# Fitting a minibinder to a helix and loop on a DUF3168 protein

The site on this DUF3168 domain-containing protein poses a problem of mixed chemistry. A helix offers leucine, phenylalanine and small alanines and serines, while the neighboring loop mixes greasy side chains with aspartates and exposed backbone. A binder has to cover the nonpolar surface without stranding the polar groups beside it.

Target sequence: MSYAVSAPLQLAVFAALSSDAALAGLIDDAIFDAIPVGDVPPLYVRLGEEEVRDASDGTGAGAIHVFSVAIVSTAPGYADAKGVAGAISDALHNRDLTLSRGRLVSLQFERASAKFISAAQARQIDMQFRARVQDG

Starting binder, 73 residues: QDIRARLENLLDRLEERAEREIKEAEGKSPEAVEEAEEKLRVIKAFRRNLKYDKNMSPETLQAYIEFLQQEFQ

A model of the two together, with the target as the first chain:
């Protein structure tokens, strides 16, 4: 089972987003690998849920990781959040990332959906990415 | 030694090295400066996560150490 690559992948994605100059220009340092505690910025990005399943083949142990990146905004409308989504897609789609364990075979943006979260009075874009990894 | 302290010490060393690399890059090219600045942004992002999660598990702390050593050594 290639679940052991989950933390390496998450940290590599977090590092890639944190290093990206275009994204930094839009949201400065407001990127989190979990739901931030306390007062949050009016526009921020966090890593979200992950689903992992076995994808081993004749060449070795593998897995498919489907994970989300959430953009959360309390500003009116979706314009700022959509700009951030574009930068995230540009930073991650087809990106070749080095993992501390395992190897990233592919990383692709799959879909995005947008919603208003009444409890938080915020607009949220959830972006889903698919990563194929191998471990061994 | 405390694994959280080990990570903090690693981050301190990496941050100092990245700042030095930025200064060295200023005499070379804008591309070299941007590469060094990207490293510093990543190091600071990991430090920020450490500050926000006071109850980070030993396993997660170890994963941070392993990732940072792989990326920046």
């Amino acid at each position: 089972m290639s679940y052991a690559v989950s933390a390496p992948l998450q940290l590599a994605v977090f590092a890639a987003l944190s290093s990206d100059a275009a994204l930094a220009g839009l949201i400065d340092d407001a990127i989190f690998d979990a739901i931030p505690v306390g007062d949050v910025p009016p526009l921020y990005v966090r890593l979200g849920e992950e689903e992992v399943r076995d994808a081993s083949d004749g060449t070795g142990a593998g897995a498919i990781h489907v994970f989300s990146v959430a953009i959360v905004s309390t500003a009116p409308g979706y314009a700022d959040a959509k700009g951030v989504a574009g930068a995230i897609s540009d930073a991650l789609h087809n990106r070749d990332l080095t993992l501390s364990r395992g190897r990233l075979v592919s990383l692709q943006f799959e879909r995005a959906s947008a919603k208003f979260i009444s409890a938080a009075q915020a607009r949220q874009i959830d972006m889903q990415f698919r990563a194929r990894v191998q471990d061994g | 030694q405390d694994i959280r302290a080990r990570l903090e010490n690693l981050l301190d060393r990496l941050e100092e090295r990245a700042e030095r690399e930025i200064k060295e890059a200023e005499g070379k090219s804008p591309e070299a400066v941007e590469e060094a600045e990207e490293k510093l942004r990543v190091i600071k992002a990991f430090r920020r996560n450490l500050k926000y999660d006071k109850n980070m598990s030993p396993e997660t702390l170890q994963a941070y150490i392993e990732f940072l050593q792989q990326e920046f050594q």

All structures and binding effects here are computational predictions, with no experimental measurements behind them.

The binder meets the site with its second and third helices. Each mutant is made from the best design so far and compared with it.

## Helix 3 and the target's acidic loop

With Ala63→Met in place, the binder is predicted to hold the target more loosely. In helix 3, alanine only grazes the target's Ala7 and Leu11, and methionine settles against Ala7. Contacts along binder helix 2 also shift, without clearly explaining the loss.

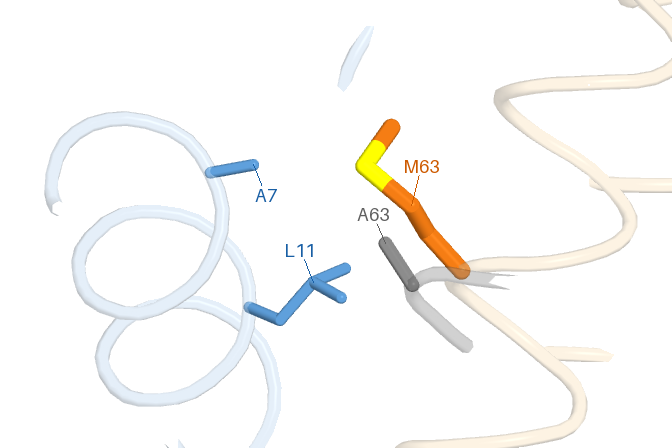
Ala63→Met beside the target's Ala7 and Leu11, with the old side chain in gray, the new one in orange and target residues in blue. The close-ups each come from a single predicted structure, whose polar contacts are dashed; only those that persist from model to model count as bonds in the text.

For Tyr52→His with Tyr64→Phe, predicted affinity goes down. Histidine, in helix 2, keeps the contact with the target's Phe32 and adds a hydrogen bond to the backbone of its Val37. Phenylalanine still covers target Leu11 but lacks the hydroxyl that bonded to Asp33. This pair cannot tell us which change is responsible.

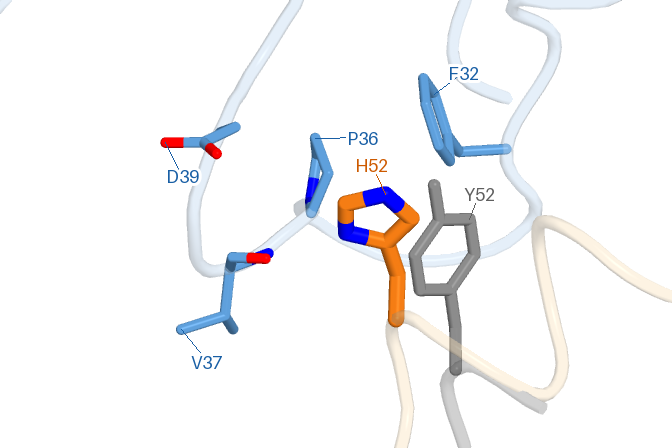
Tyr52→His near the target's Phe32, Pro36, Val37 and Asp39.

Next comes Glu59→Arg, which hurts computed binding. Neither side chain at this helix 3 position makes lasting contact with the target. Binder Tyr52 even gains a hydrogen bond to the target's Asp39 backbone, so the contacts leave the result unexplained.

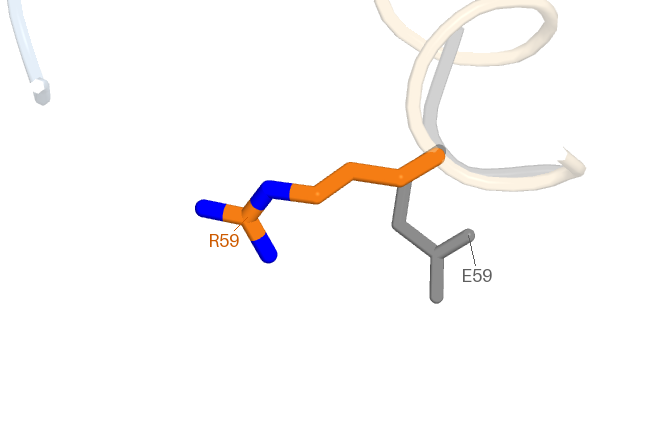
Glu59→Arg, with no target residue close enough to draw.

Combining Arg48→Tyr and Tyr64→Leu greatly destabilizes the modelled complex. Arg48, in helix 2, had formed a salt bridge and a backbone hydrogen bond with the target's Asp29, while Tyr64 had bonded to its Asp33. Neither replacement can reproduce those interactions in full, but the mutant has no reliable predicted placement, so its contacts are unknown. The starting design stays in front.

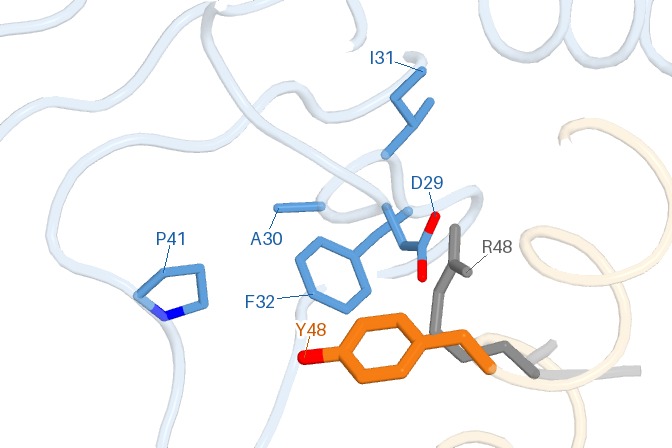
Arg48→Tyr near the target's Asp29, Ala30, Ile31, Phe32 and Pro41.

## Around the target's Ser19 and Asp29

The mutant with Glu34→Met and Glu38→Lys probably binds about equally well, going by the prediction. Both positions lie early in helix 2. Methionine gives up a faint contact with the target's Ala21, and lysine rests on its Ser19 as glutamate did. Charge seems to matter little here, and the pair is not kept.

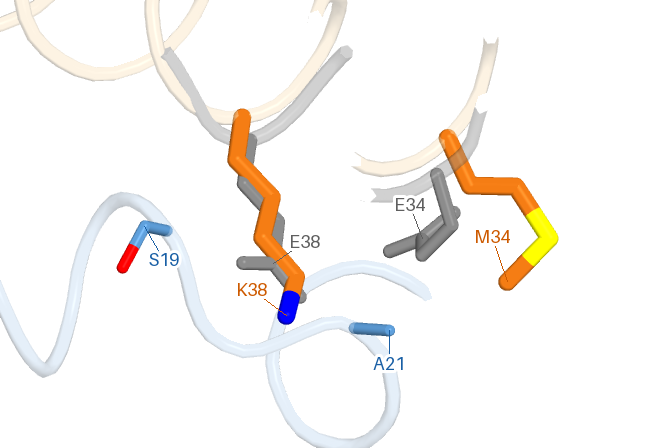
Glu34→Met and Glu38→Lys beside the target's Ser19 and Ala21.

Once Glu38→Ser and Phe67→Tyr are introduced, the binder is expected to grip more tightly. Serine keeps the contact with target Ser19, and tyrosine, in helix 3, covers the same target residues as phenylalanine: Leu11, Ala12 and Ala15. With the partners unchanged, the reason is unclear, and neither change can claim the credit alone. Both go into the new best design so far.

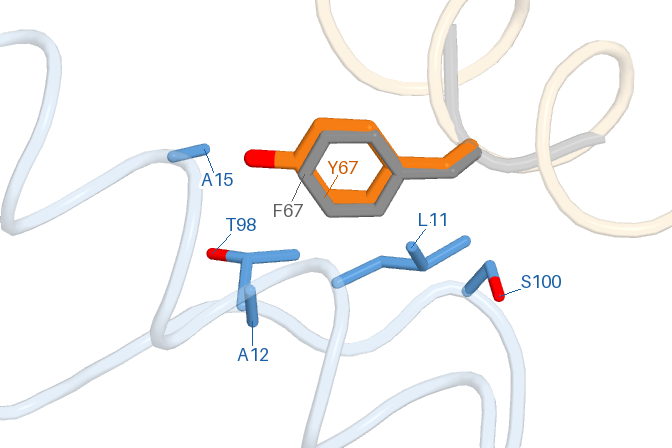
Phe67→Tyr among the target's Leu11, Ala12, Ala15, Thr98 and Ser100.

With Glu34→Tyr, predicted affinity drops sharply. Glutamate only brushed the target's Ser19 and Ala21, whereas the ring lies against Ala21. Meanwhile binder Ser38 leaves target Ser19, and binder Arg41 loses both its hydrogen bond to the target's Ser18 backbone and its contact with Ala24. The rigid ring may be displacing more useful neighbors.

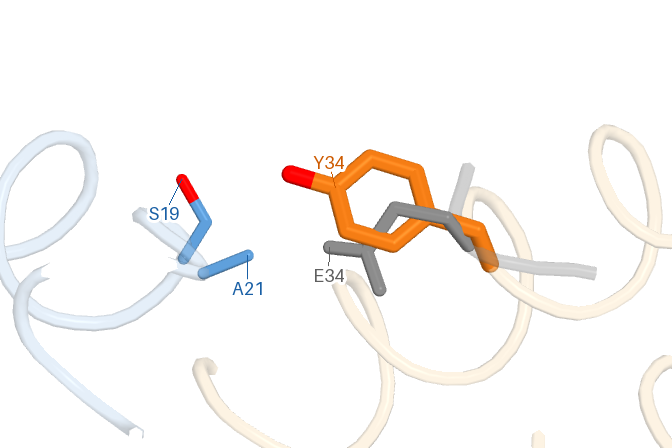
Glu34→Tyr beside the target's Ser19 and Ala21.

The pairing of Glu35→Arg with Arg48→Ala helps computed binding. Position 35, in helix 2, has no persistent target contact either way. Alanine still touches the target's Asp29 but gives up the salt bridge and hydrogen bond. Binder Asn49 now lies against target Phe32 and bonds to the Asp33 backbone, while binder Arg41 trades target Ser18 and Ala24 for Ala21.

Exposed salt bridges compete with water and often contribute little, which may be why this one can go. The changes cannot be separated, and both are carried forward.

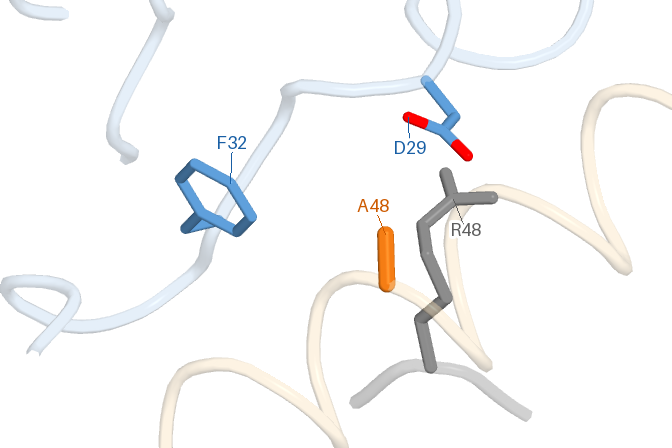
Arg48→Ala near the target's Asp29 and Phe32.

## Along the target's helix and toward Ser100

Tried on this newer design, Ala63→Met stabilizes the modelled complex. Alanine hardly reaches the target's Leu11, while methionine packs against it, a natural match of nonpolar side chains. In the starting design, where the same change was unfavorable, methionine met Ala7 instead. Its value seems to depend on where the surrounding design lets it land. Met63 joins the best design so far.

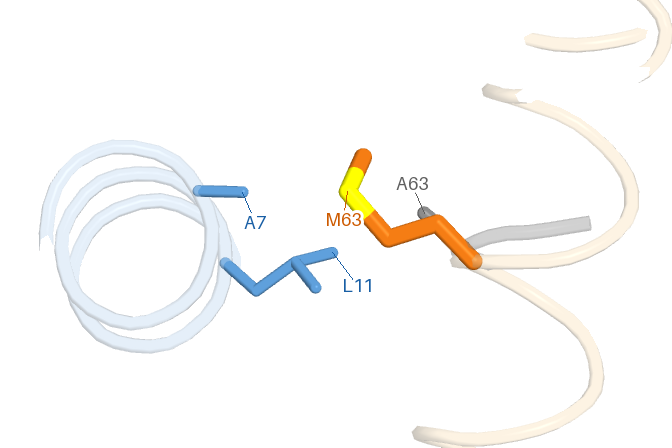
Ala63→Met beside the target's Ala7 and Leu11.

The Arg41→Lys mutant is predicted to bind far worse. From helix 2, arginine donates a hydrogen bond to the target's Ser19 backbone and leans on its Ala21. With lysine, no dependable binding arrangement emerges. Since the charge is retained, arginine's reach and flat, hydrogen-bonding guanidinium group are probably what count.

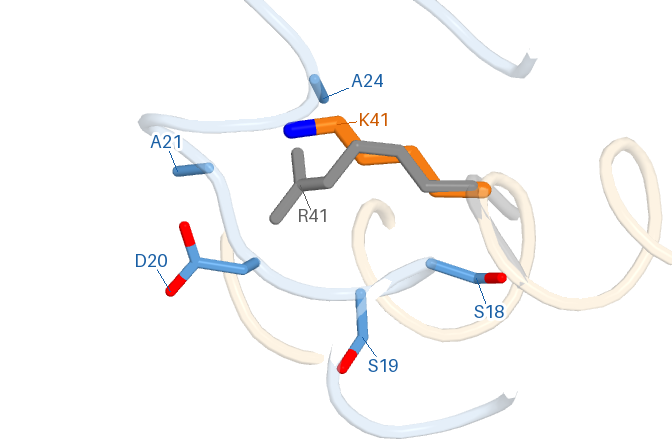
Arg41→Lys near the target's Ser18, Ser19, Asp20, Ala21 and Ala24.

After Arg41→Glu and Phe46→Asn, the binder is expected to hold on much more weakly. Glutamate cannot donate arginine's hydrogen bond, and asparagine puts a small polar group where a helix 2 ring covered the target's Leu11 and Phe14. Again the complex cannot be modelled with confidence. Losing Arg41 could be enough by itself, so the cost at position 46 is unknown.

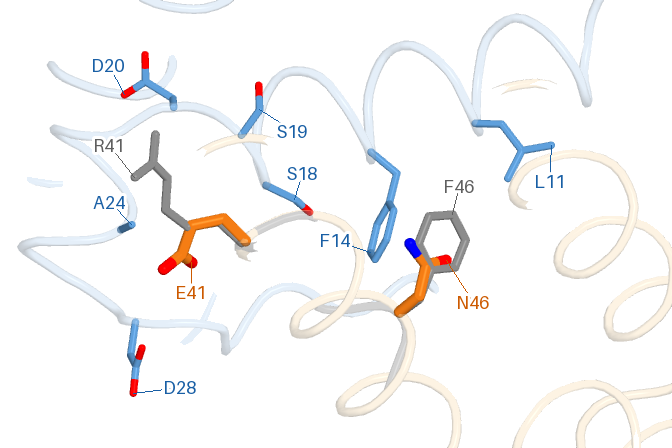
Arg41→Glu and Phe46→Asn, laid onto the earlier design's pose, near the target's Leu11, Phe14, Ser18, Ser19 and Asp20.

For Gln70→Phe, predicted affinity falls. Glutamine, late in helix 3, just skims the target's Ser100, while phenylalanine spreads over Thr98, Leu99 and Ser100. Binder Tyr67 gains target Ala12, but binder Met63 comes off Leu11. The new contacts at the edge may be pulling the helix from a better position.

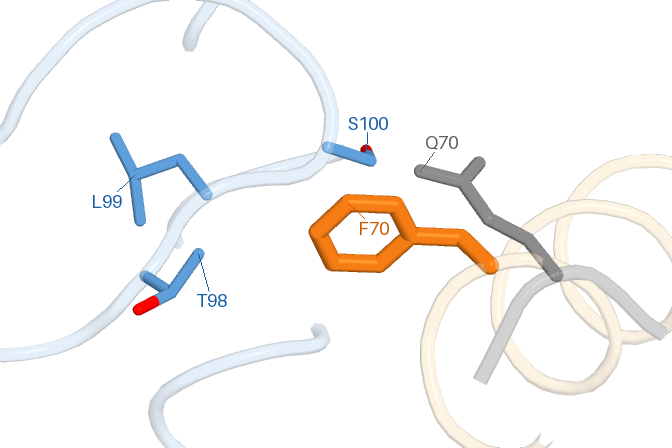
Gln70→Phe beside the target's Thr98, Leu99 and Ser100.

The change Val42→Thr hurts computed binding. Valine, in helix 2, nestles among the target's Ala15, Ser18 and Ser19. Threonine keeps only Ala15, and binder Ser38 also slips off Ser19. The side chains are similar in shape, which suggests that this spot prefers a methyl group to a hydroxyl, despite the serines around it.

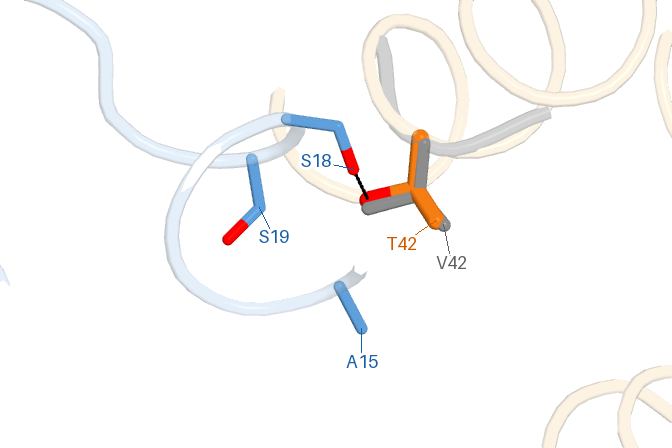
Val42→Thr beside the target's Ala15, Ser18 and Ser19.

## The binder's loop and the target's Asp33

Lys54→Pro has a stabilizing effect on the modelled complex. This position is in the loop between helices 2 and 3, where lysine makes no regular target contact and proline lightly touches the target's Val37. So faint a contact explains little, but proline restricts the backbone and may steady the loop next to binder Tyr52. This becomes the best design so far.

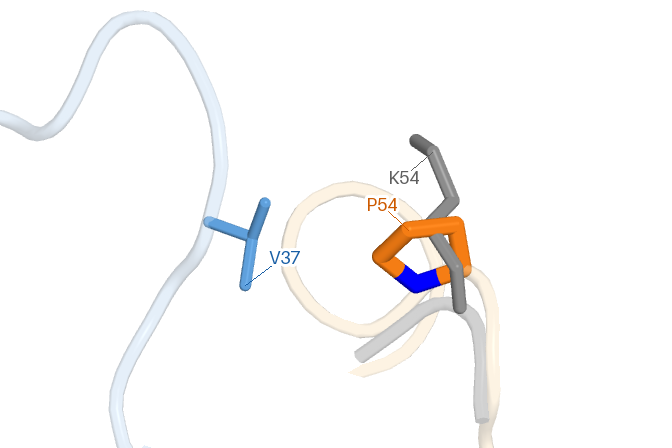
Lys54→Pro near the target's Val37.

The mutant with Ser38→Lys and Tyr64→Phe is predicted to bind about as well. Lysine keeps the contact with the target's Ser19, and phenylalanine stays on Leu11 while losing the hydrogen bond to Asp33. Binder Asp53 also no longer sits close to that like-charged target aspartate. The pair is not kept.

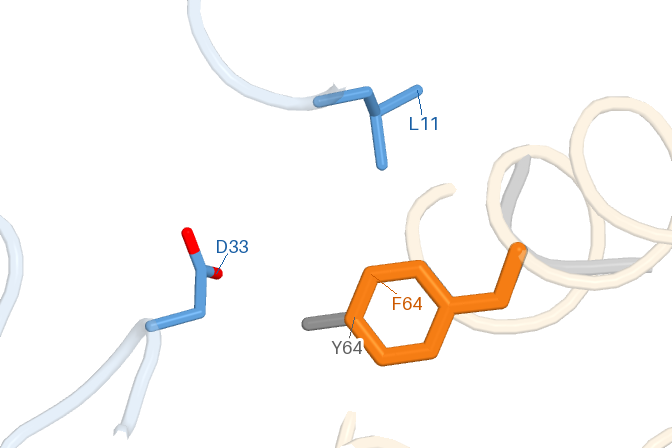
Tyr64→Phe beside the target's Leu11 and Asp33.

With Tyr64→Phe alone, the binder is expected to hold the target as before. The ring still lies on target Leu11, and the bond to Asp33 is again absent. The hydroxyl therefore looks dispensable in this design, perhaps because water serves the aspartate about as well. Tyr64 stays, as nothing is gained.

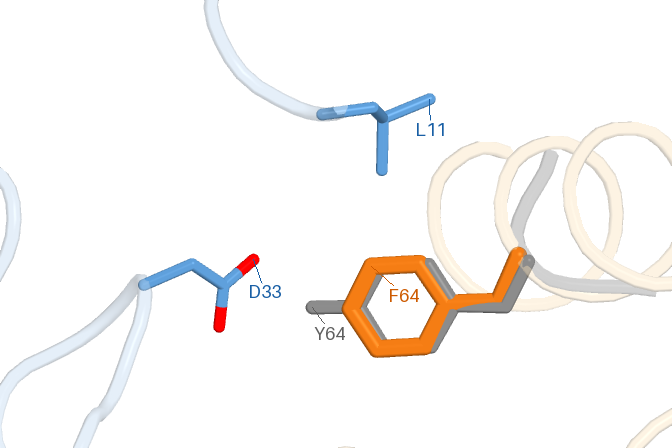
Tyr64→Phe next to the target's Leu11 and Asp33.

For Glu34→Asp with Asn49→Asp, predicted affinity declines. The shorter side chain at 34 loses its light contacts with the target's Ser19 and Ala21. At 49, in helix 2, aspartate still meets target Phe14 and Phe32 and bonds to the Asp33 backbone, but it loses the bond to the Ile31 backbone and brings a negative charge near Asp33. Repulsion and a missing hydrogen bond donor are plausible causes, although neither change is tested alone.

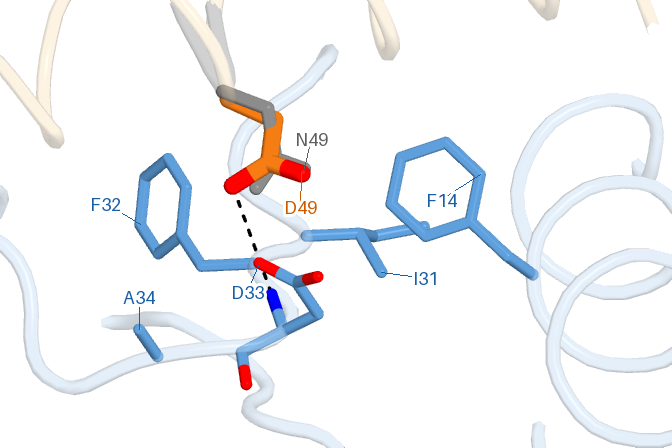
Asn49→Asp among the target's Phe14, Ile31, Phe32, Asp33 and Ala34.

## Helix 1 and the target's loop around Val37

Together, Ala18→Ser and Tyr52→His neither help nor hurt computed binding. Position 18, in binder helix 1, makes no sustained target contact. Like tyrosine, histidine lies on the target's Phe32 and Pro36 and keeps a backbone-to-backbone hydrogen bond with Val37. It loses Pro41 but adds a side-chain bond to the Val37 backbone, perhaps an even trade. The pair is not kept.

Tyr52→His and Tyr64→Phe have now each appeared in neutral mutants, so their earlier joint loss may reflect the combination or the starting design.

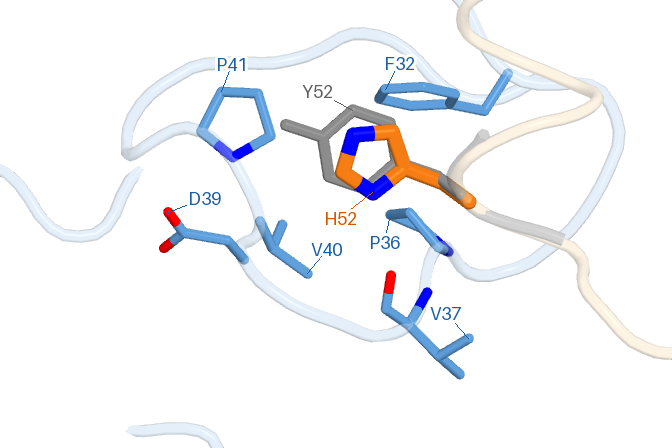
Tyr52→His near the target's Phe32, Pro36, Val37 and Pro41.

The Asn9→Ser mutant probably binds about equally, according to the prediction. Neither side chain at this helix 1 position engages the target consistently. Binder Asp53 is no longer close to target Asp33, but that brings no evident benefit, and Asn9 stays.

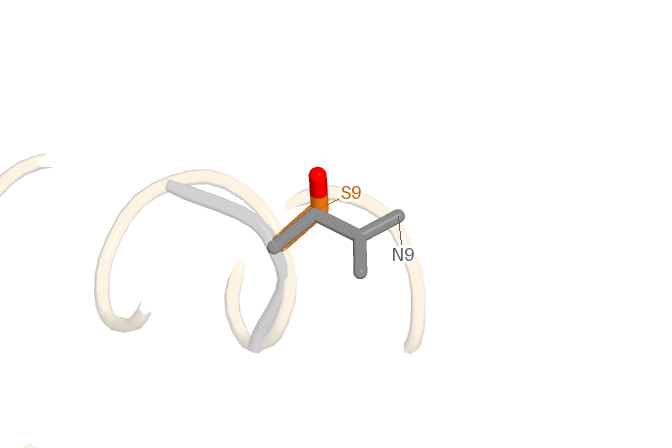
Asn9→Ser, with no target residue near enough to draw.

## The whole interface

The best design overall carries Glu35→Arg, Glu38→Ser, Arg48→Ala, Lys54→Pro, Ala63→Met and Phe67→Tyr. It is predicted to bind far better than the starting design, through a confidently modelled interface.

Final binder: QDIRARLENLLDRLEERAEREIKEAEGKSPEAVERAESKLRVIKAFRANLKYDPNMSPETLQMYIEYLQQEFQ

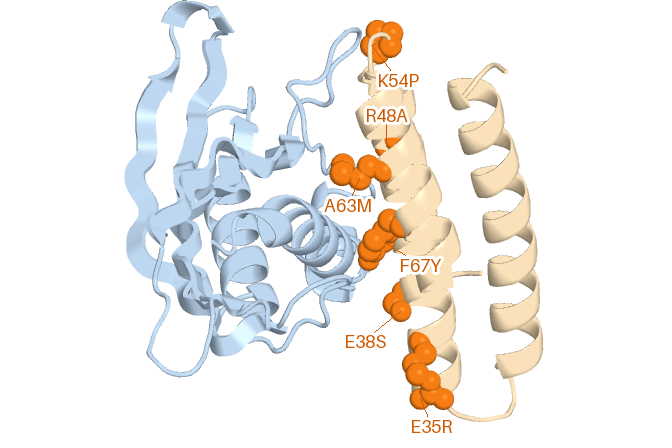
The whole final complex, with the target in pale blue, the binder in pale orange and side chains that differ from the start as orange spheres.

The predictions favor nonpolar cover for the target's helix. Binder Phe46, Met63, Tyr64 and Tyr67 gather around target Leu11, Ala45 and Phe46 cover Phe14, and Val42 fits over Ala15, Ser18 and Ser19. Methionine at 63 is favored when it reaches Leu11, and either tyrosine or phenylalanine serves at 64.

The favored polar contacts run largely to the target's backbone. That means arginine at binder position 41 for Ser19, a neutral amide at 49 for Ile31 and Asp33, and a ring at 52 to lie on Phe32 and Pro36 while its backbone pairs with Val37. Proline suits the loop at 54, position 38 accepts varied polar side chains, and alanine at 48, tested alongside Arg35, does well without a salt bridge.

The predictions argue against replacing Arg41, even with lysine, against a hydroxyl at 42, and against arginine at 59. More tentatively, they disfavor a negative charge at 49. They also discourage large rings at the edge positions 34 and 70, where new contacts come with the loss of existing ones.